# Mutating a minibinder against autoinducer 2-degrading protein

The target was autoinducer 2-degrading protein from Spirochaetaceae.

Target sequence: MIAKPSQLSYRIGMEVRVVTICVKPEYYDQFEEVTAKNHAASLEEPGVVRFDVLKDEQNPGVYALYEMYRDSGAILAHKESRHYKAWRDQVEPMMEHPRHGMDFTLLYPEKTGKD

Starting binder sequence: MSEKAELLKIFLRLSKRYSDLEKELKEKGEDVSDNRDATMLFHQYFQARMKFYKSVGDDDYKEAMRENREENEEKQ

Structure prediction before any mutation:
Amino acid sequence: MIAKPSQLSYRIGMEVRVVTICVKPEYYDQFEEVTAKNHAASLEEPGVVRFDVLKDEQNPGVYALYEMYRDSGAILAHKESRHYKAWRDQVEPMMEHPRHGMDFTLLYPEKTGKD
Amino acid sequence: MSEKAELLKIFLRLSKRYSDLEKELKEKGEDVSDNRDATMLFHQYFQARMKFYKSVGDDDYKEAMRENREENEEKQ
């Protein structure tokens, strides 16, 4: 009978970034359209666990990206991708000021659905 | 100066300070997301933006941003 491997030894810290973006009023629709393409492409990356695009209901033009990565190497791979660079170059002129990211370590759930 | 005008002034001043700090950090090869002062300034800017927006509403917010853009273009 083969013993089951320990699952505790396989847990790695998922990295979460929350990016706040304030968009100029004349670009709301364009920002959403361009960002939808980056969202779809980002979900094809093996290191991207989640990539949610959120719109603030109380503050028009305020968006958040909730990005969950397998590790820091996955973040680097995302930033080197063609879809990220295309998104960045298109949306930076639409922003009221540079976007701001906050980094988190995932506490819960303790496991993701992605092996 | 009216309350709305004061809120706009604070908002735009903080926006400029945050953008200037980002440029300074970028020249040093640093990111605003890794800088404590930049994070604090962003939160102050964001609070000022929300206060101004709530005081004037959507139409006046958009007009103020349009007017500010036109003034900056005239200075160029």
């Amino acid at each position: 009978m083969i013993a089951k491997p320990s699952q505790l030894s396989y847990r790695i810290g998922m990295e979460v970034r929350v990016v706040t973006i304030c968009v100029k009023p004349e670009y709301y629709d364009q920002f959403e359209e361009v960002t939808a393409k980056n969202h779809a492409a980002s979900l094809e990356e093996p290191g991207v666990v989640r990539f949610d695009v959120l719109k603030d209901e109380q503050n028009p033009g305020v968006y958040a990206l909730y990005e969950m990565y397998r590790d820091s190497g996955a973040i680097l791979a995302h930033k080197e991708s063609r879809h990220y660079k295309a998104w960045r170059d298109q949306v930076e002129p639409m922003m009221e000021h540079p976007r701001h990211g906050m980094d988190f370590t995932l506490l819960y759930p303790e496991k993701t659905g992605k092996d | 100066m009216s309350e709305k005008a004061e809120l706009l002034k604070i908002f735009l001043r903080l926006s400029k300070r945050y953008s200037d700090l980002e440029k300074e950090l970028k020249e040093k090869g640093e990111d605003v997301s890794d800088n404590r002062d930049a994070t604090m300034l962003f939160h102050q800017y964001f609070q000022a933006r929300m206060k101004f927006y709530k005081s004037v509403g959507d139409d006046d917010y958009k007009e103020a941003m349009r007017e500010n853009r036109e003034e900056n273009e005239e200075k160029q």

Every structure and binding effect described here was predicted by computation, not measured.

## 1. Y53→H

The first candidate, Y53→H, improved predicted binding over the starting design. The tyrosine, in the binder's second helix, had rested against target P60, whereas the smaller histidine lay against target N59 and hydrogen-bonded to it. A polar ring plausibly suited that amide, but the binder also shifted and exchanged contacts elsewhere, so the new bond may not have been the whole explanation. This candidate became the incumbent, and H53 was carried forward.

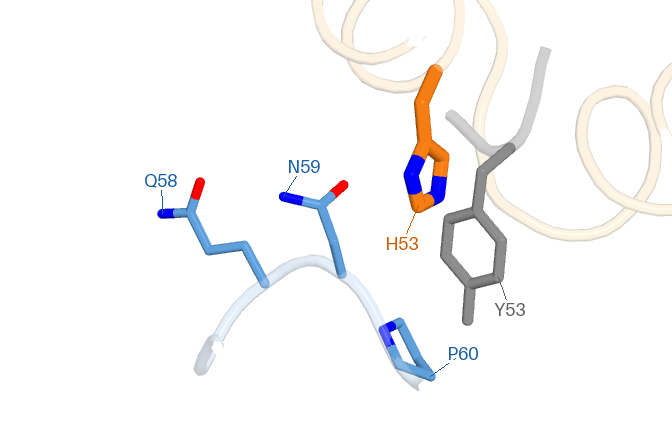
Y53→H beside target Q58, N59 and P60, with the old side chain in gray, the new one in orange and target residues in blue. These views use one predicted model apiece and draw its polar contacts as dashes; the text follows the consensus of the predictions, so the two can differ.

## 2. K16→E + Y45→W

With K16→E + Y45→W, predicted binding was reduced relative to the incumbent. Position 16, in helix 1, made no lasting target contact as either residue. In helix 2, tryptophan extended the tyrosine's packing on target H97 to C22 and E96 as well. The binder moved, however, and its Y18 lost hold of target H100. The larger ring may have gained local contact at the expense of the overall fit, although the charge reversal at 16 could also have mattered.

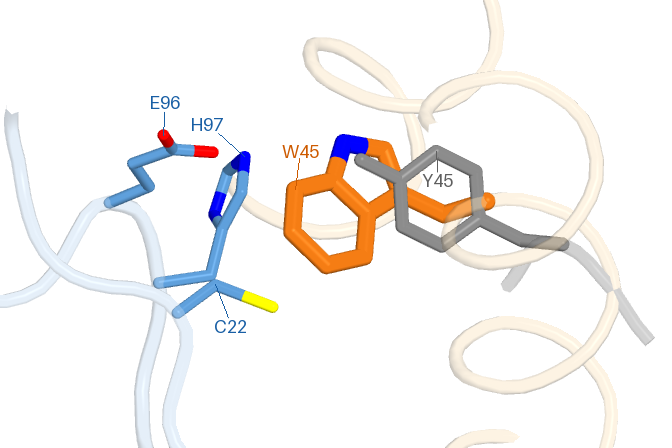
Y45→W with target C22, E96 and H97.

## 3. E22→V + S33→D

The pair E22→V + S33→D reduced predicted binding. Valine in helix 1 touched target P98 just as glutamate had. In the following loop, S33 had hydrogen-bonded to the backbone of target R99; aspartate instead bonded to the backbone of target G101 and formed a salt bridge with target R17. The accompanying shift broke the bond from binder H53 to target N59 and put binder D34 near target D103, where the negative charges would be expected to repel.

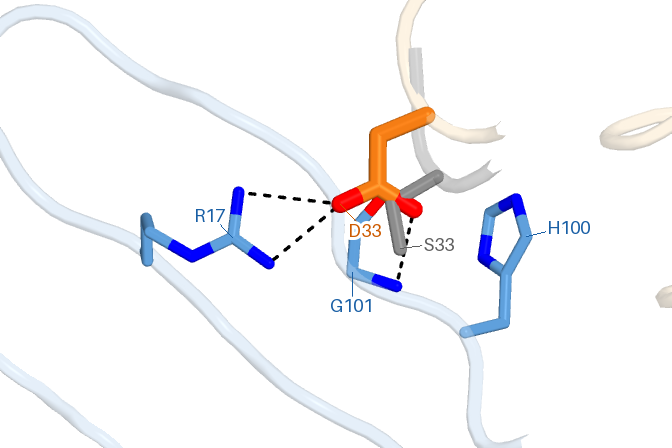
S33→D near target R17, H100 and G101, with the old binder laid onto the new pose.

## 4. S33→D + D34→K

Predicted binding was greatly reduced by S33→D + D34→K. In the incumbent's loop, S33 bonded to the backbone of target R99, and D34 grazed target R17 and K79. The mutant could not be placed reliably on the target, so its contacts were unknown. Lysine might have been repelled by those positive target residues, but it was never tested alone.

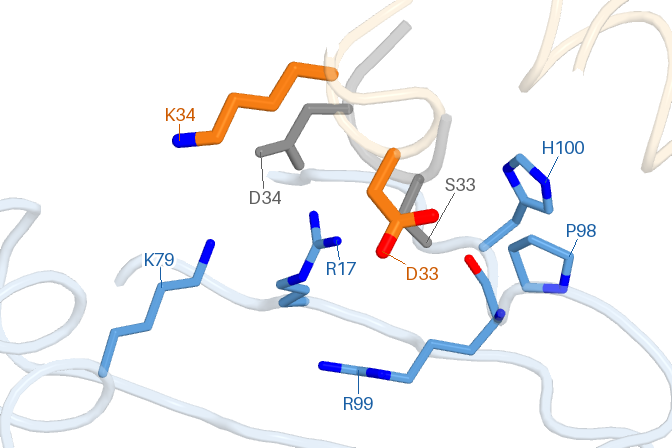
S33→D + D34→K laid onto the earlier pose, near target R17, K79 and R99.

## 5. S33→D

On its own, S33→D reduced predicted binding. As in candidate 3, aspartate traded the serine's bond to target R99 for contacts with target R17 and G101. Again binder D34 approached target D103, binder V32 left target P98, and binder H53 lost its bond to target N59. These changes therefore did not require E22→V. The salt bridge was chemically sensible, but apparently did not repay the rearrangement that came with it.

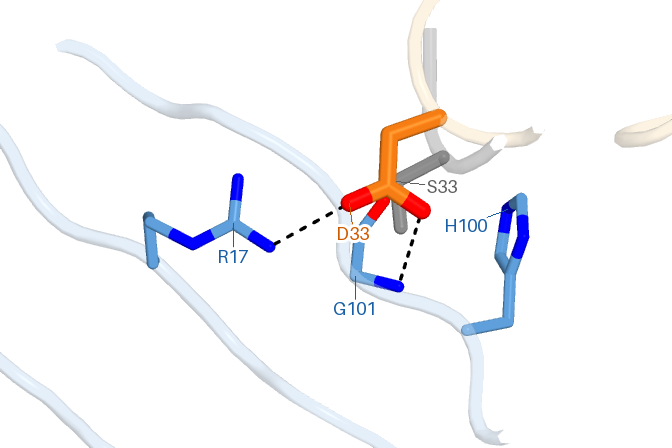
S33→D with target R17, H100 and G101, the old binder superimposed on the new pose.

## 6. S15→G + S33→D

Combining S15→G + S33→D greatly improved predicted binding. Serine 15 in helix 1 had made no stable contact, but glycine hydrogen-bonded through its backbone to target H97, and binder S19 gained a bond to the same histidine. D33 again engaged target R17 and G101, while binder V32 moved from target P98 to H100.

Only the glycine distinguished this candidate from candidate 5, so it was decisive when D33 was present. Removing a side chain may have let helix 1 settle against the target in a position that also suited the loop. Whether glycine would have helped without D33 was not tested. Both mutations passed into the new incumbent.

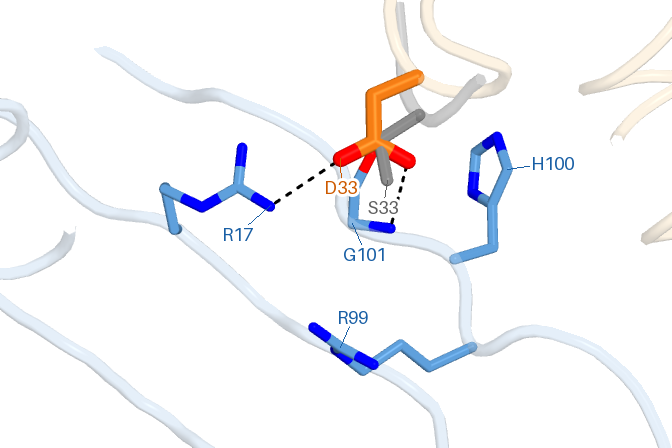
S33→D among target R17, R99, H100 and G101, with the old binder laid onto the new pose.

## 7. S19→F + K62→L

For S19→F + K62→L, predicted binding was sharply reduced. Binder S19 had hydrogen-bonded to target H97, and K62 in helix 3 had leaned on target P25. No dependable model of the new complex emerged. Phenylalanine lacks serine's hydroxyl and may have crowded the histidine, but its effect could not be separated from the leucine's.

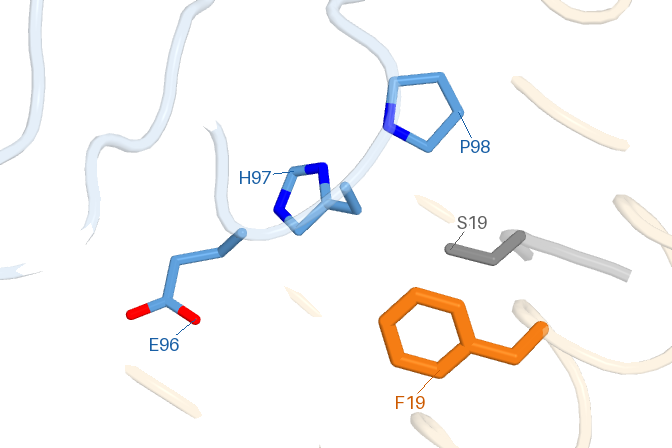
S19→F beside target E96, H97 and P98.

## 8. Y18→W + R69→Y

Y18→W + R69→Y left predicted binding essentially unchanged. In helix 1, tryptophan kept the packing against target P98 and H100, added H97, and hydrogen-bonded to the backbone of P98 instead of R99. In helix 3, tyrosine replaced the arginine's salt bridge to target E26 with contacts to target K24, E96 and H97. Binder V32 lost touch with target H100. The wider reach of the new rings brought no net benefit, and neither was kept.

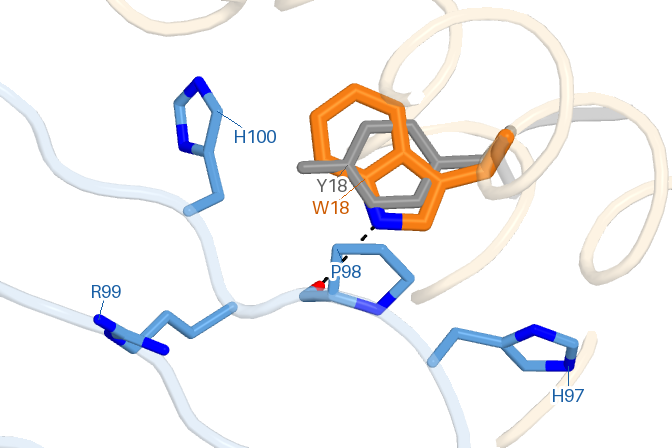
Y18→W against target H97, P98, R99 and H100.

## 9. K16→Y + D33→E

A large reduction in predicted binding followed K16→Y + D33→E. Lysine 16 had only brushed target H97, and tyrosine found no steady partner. Glutamate 33 kept the salt bridge to target R17 and added one to R99, but contacted target H100 in place of G101. The binder shifted, and its G15 and S19 lost their bonds to target H97. The longer acid may have displaced helix 1, though a contribution from Y16 could not be excluded.

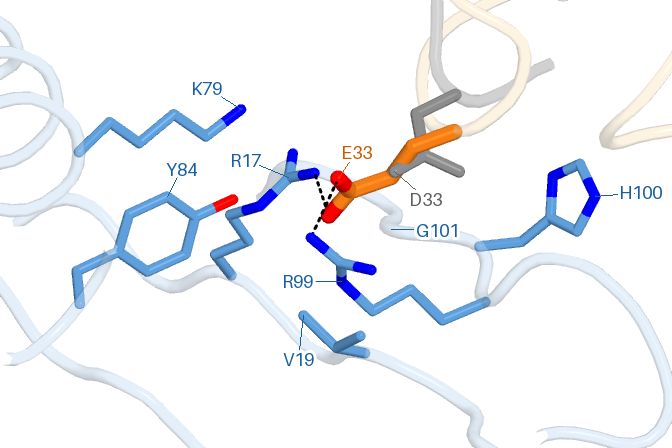
D33→E near target R17, R99, H100 and G101, with the old binder overlaid on the new pose.

## 10. D33→Q + R69→L

The candidate carrying D33→Q + R69→L showed greatly reduced predicted binding. Both mutations removed a charge used in a salt bridge, from binder D33 to target R17 and from binder R69 to target E26, and the mutant's placement was uncertain. Because candidate 8 had tolerated losing R69, the missing negative charge at 33 was the likelier cause, although neither mutation was isolated.

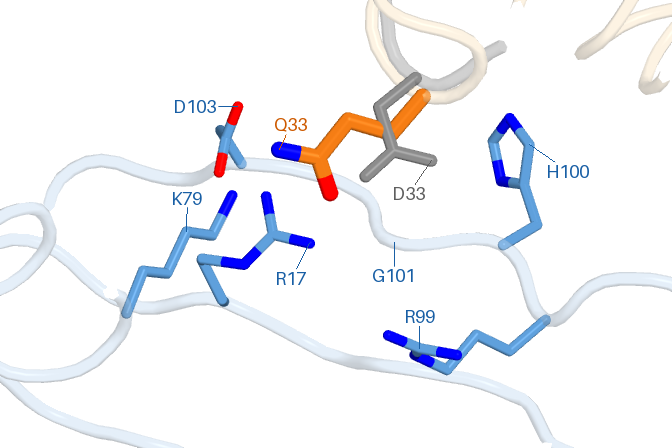
D33→Q laid onto the earlier pose, near target R17, G101 and D103.

## 11. Y18→D

The single mutation Y18→D greatly reduced predicted binding. Tyrosine had covered target P98 and H100 while hydrogen-bonding to the backbone of R99; with aspartate, no convincing bound arrangement was found. A short, charged side chain offers little surface to proline and histidine rings and is costly to remove from water. Together with the tolerated tryptophan in candidate 8, this suggested that position 18 needed a large ring.

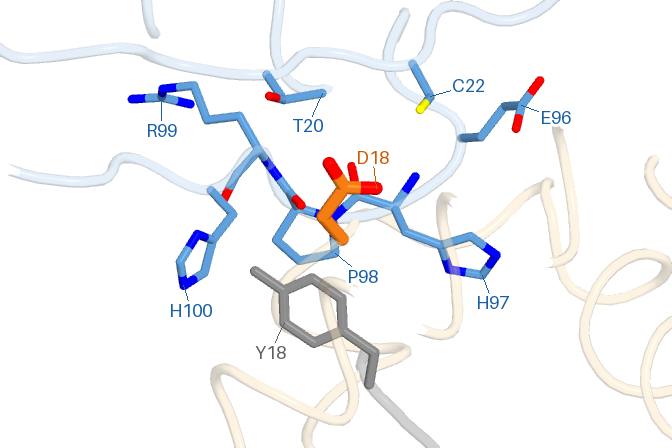
Y18→D laid onto the earlier pose, beside target H97, P98, R99 and H100.

## 12. R49→V + K62→V

Predicted binding was much reduced with R49→V + K62→V. From helix 2, R49 had packed against target C22, hydrogen-bonded to the backbone of target P60 and paired with the charge of target E96. Binder K62 had touched target P25. Valine has neither arginine's reach nor its polar tip, which made position 49 a reasonable suspect. However, the mutant gave no trustworthy complex, and both candidates that replaced K62 fared badly, so either loss could have mattered.

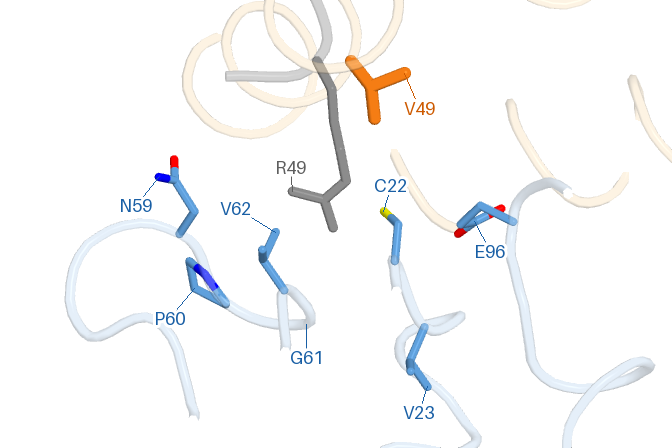
R49→V with target C22, P60 and E96.

## 13. M65→Q + R69→H

After M65→Q + R69→H, both in helix 3, predicted binding stayed about the same. Glutamine preserved the methionine's contact with target P25 and added a hydrogen bond to target E96. Histidine gave up the salt bridge to target E26 and only skimmed target K24. The gain and loss may have cancelled, or both may have been minor. The incumbent was retained.

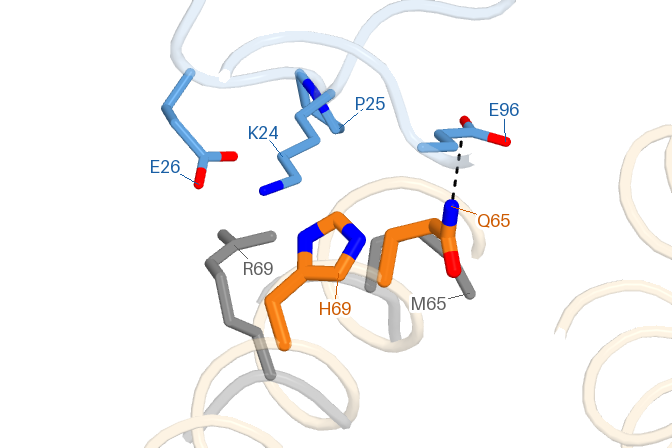
M65→Q + R69→H beside target K24, P25, E26 and E96.

## 14. Y61→F + R69→N

With Y61→F + R69→N in helix 3, predicted binding was improved. Tyrosine 61 had hydrogen-bonded to target E96; phenylalanine, lacking the hydroxyl, rested on target P60, a suitably nonpolar partner. Asparagine 69 replaced the salt bridge to target E26 with a hydrogen bond and also lay against target K24. Closer packing may have outweighed the lost polar interactions, but neither mutation could be credited individually. The pair was carried forward in the new incumbent.

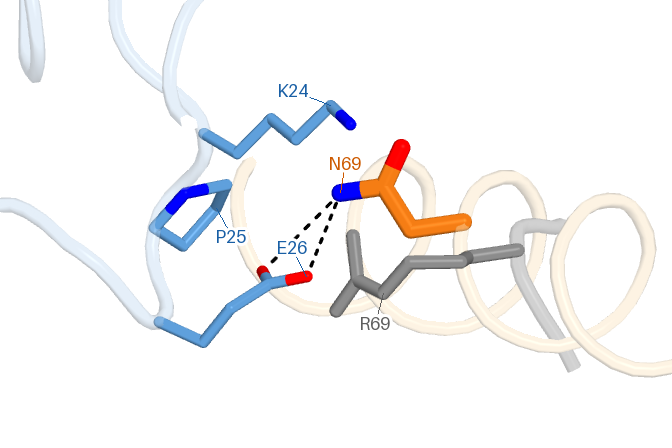
R69→N with target K24, P25 and E26.

## 15. M50→I

M50→I made no appreciable difference to predicted binding. Methionine in helix 2 had packed against target N59, which the shorter, branched isoleucine scarcely reached. That contact therefore seemed to contribute little, and the incumbent kept its methionine.

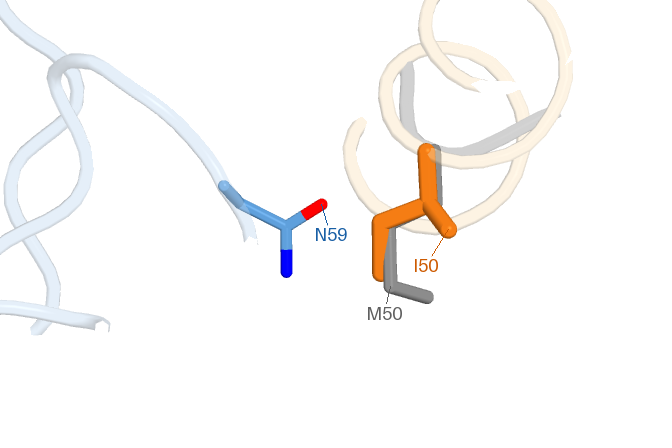
M50→I next to target N59.

## 16. G15→N + Y45→H

Together, G15→N + Y45→H strongly reduced predicted binding. Asparagine touched target H97 but lacked the glycine's backbone bond to it, and binder S19 lost its bond there too. Histidine 45 hydrogen-bonded to target H97 while giving up the tyrosine's contacts with target C22 and E96. A side chain at 15 may have obstructed the close approach of helix 1, consistent with candidate 6, although the smaller ring at 45 could have shared responsibility.

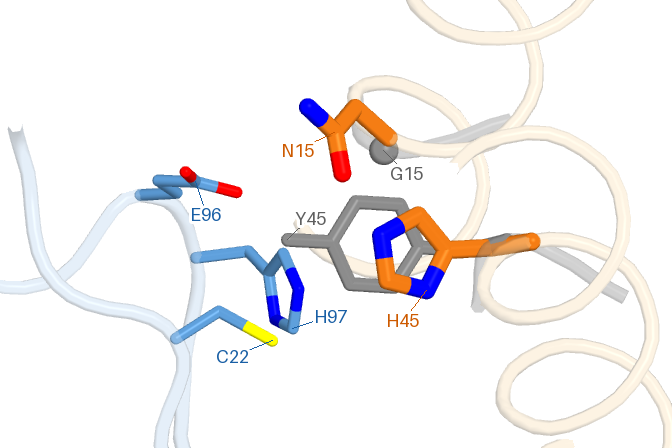
G15→N + Y45→H around target C22, E96 and H97.

## 17. R66→K

Predicted binding was effectively unchanged by R66→K. Arginine in helix 3 had lain against target P25, whereas lysine kept the positive charge and made only glancing contact with target E26. The arginine's packing appeared dispensable, but the mutation offered no advantage and was not adopted.

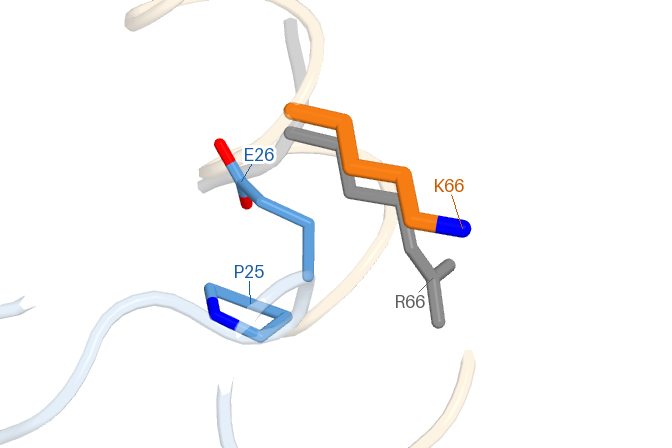
R66→K near target P25 and E26.

## The resulting design and what the target wants

Candidate 14 was the best overall. It carried S15→G + S33→D + Y53→H + Y61→F + R69→N, its interface was modelled with confidence, and its predicted binding was greatly improved over the start.

Final binder sequence: MSEKAELLKIFLRLGKRYSDLEKELKEKGEDVDDNRDATMLFHQYFQARMKFHKSVGDDDFKEAMRENNEENEEKQ

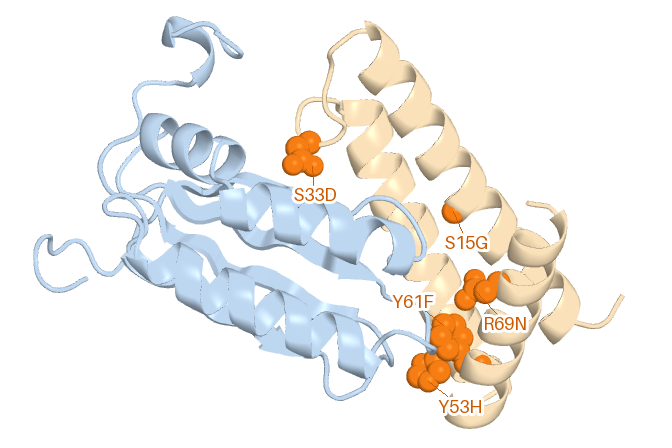
The whole final complex, with the target in pale blue, the binder in pale orange and side chains that differ from the start as orange spheres.

The predictions favored a close fit to the target stretch from H97 to G101. On the binder, that meant glycine at 15 and a small hydrogen-bonding serine at 19 beside target H97, with a large aromatic ring at 18 over target P98 and H100. Aspartate at 33 reached target R17 and G101, but featured in an improvement only alongside G15. Candidates that lengthened or neutralized it, each with a second mutation, fared much worse.

In helix 2, the favored designs kept Y45 and the long, positive R49 against target C22 and E96. Binder T39, F42 and F46 contacted target H100, T20, C22 and V62 between them, but their importance was untested. Histidine was preferred at 53, although it finally rested on target P60 without its earlier bond to N59. Helix 3 did best with nonpolar F61 paired with neutral, polar N69, and with K62 retained, while binder positions 50, 65 and 66 tolerated the substitutions tried.

The predictions argued against a small acid at binder position 18 and, less directly, against bulk at 15 or 19, lysine at 34, a different ring at 45, and shorter hydrophobic residues at 49 or 62. They also favored judging each mutation across the whole interface, since a new salt bridge or broader packing repeatedly came with a shift that cost contacts elsewhere.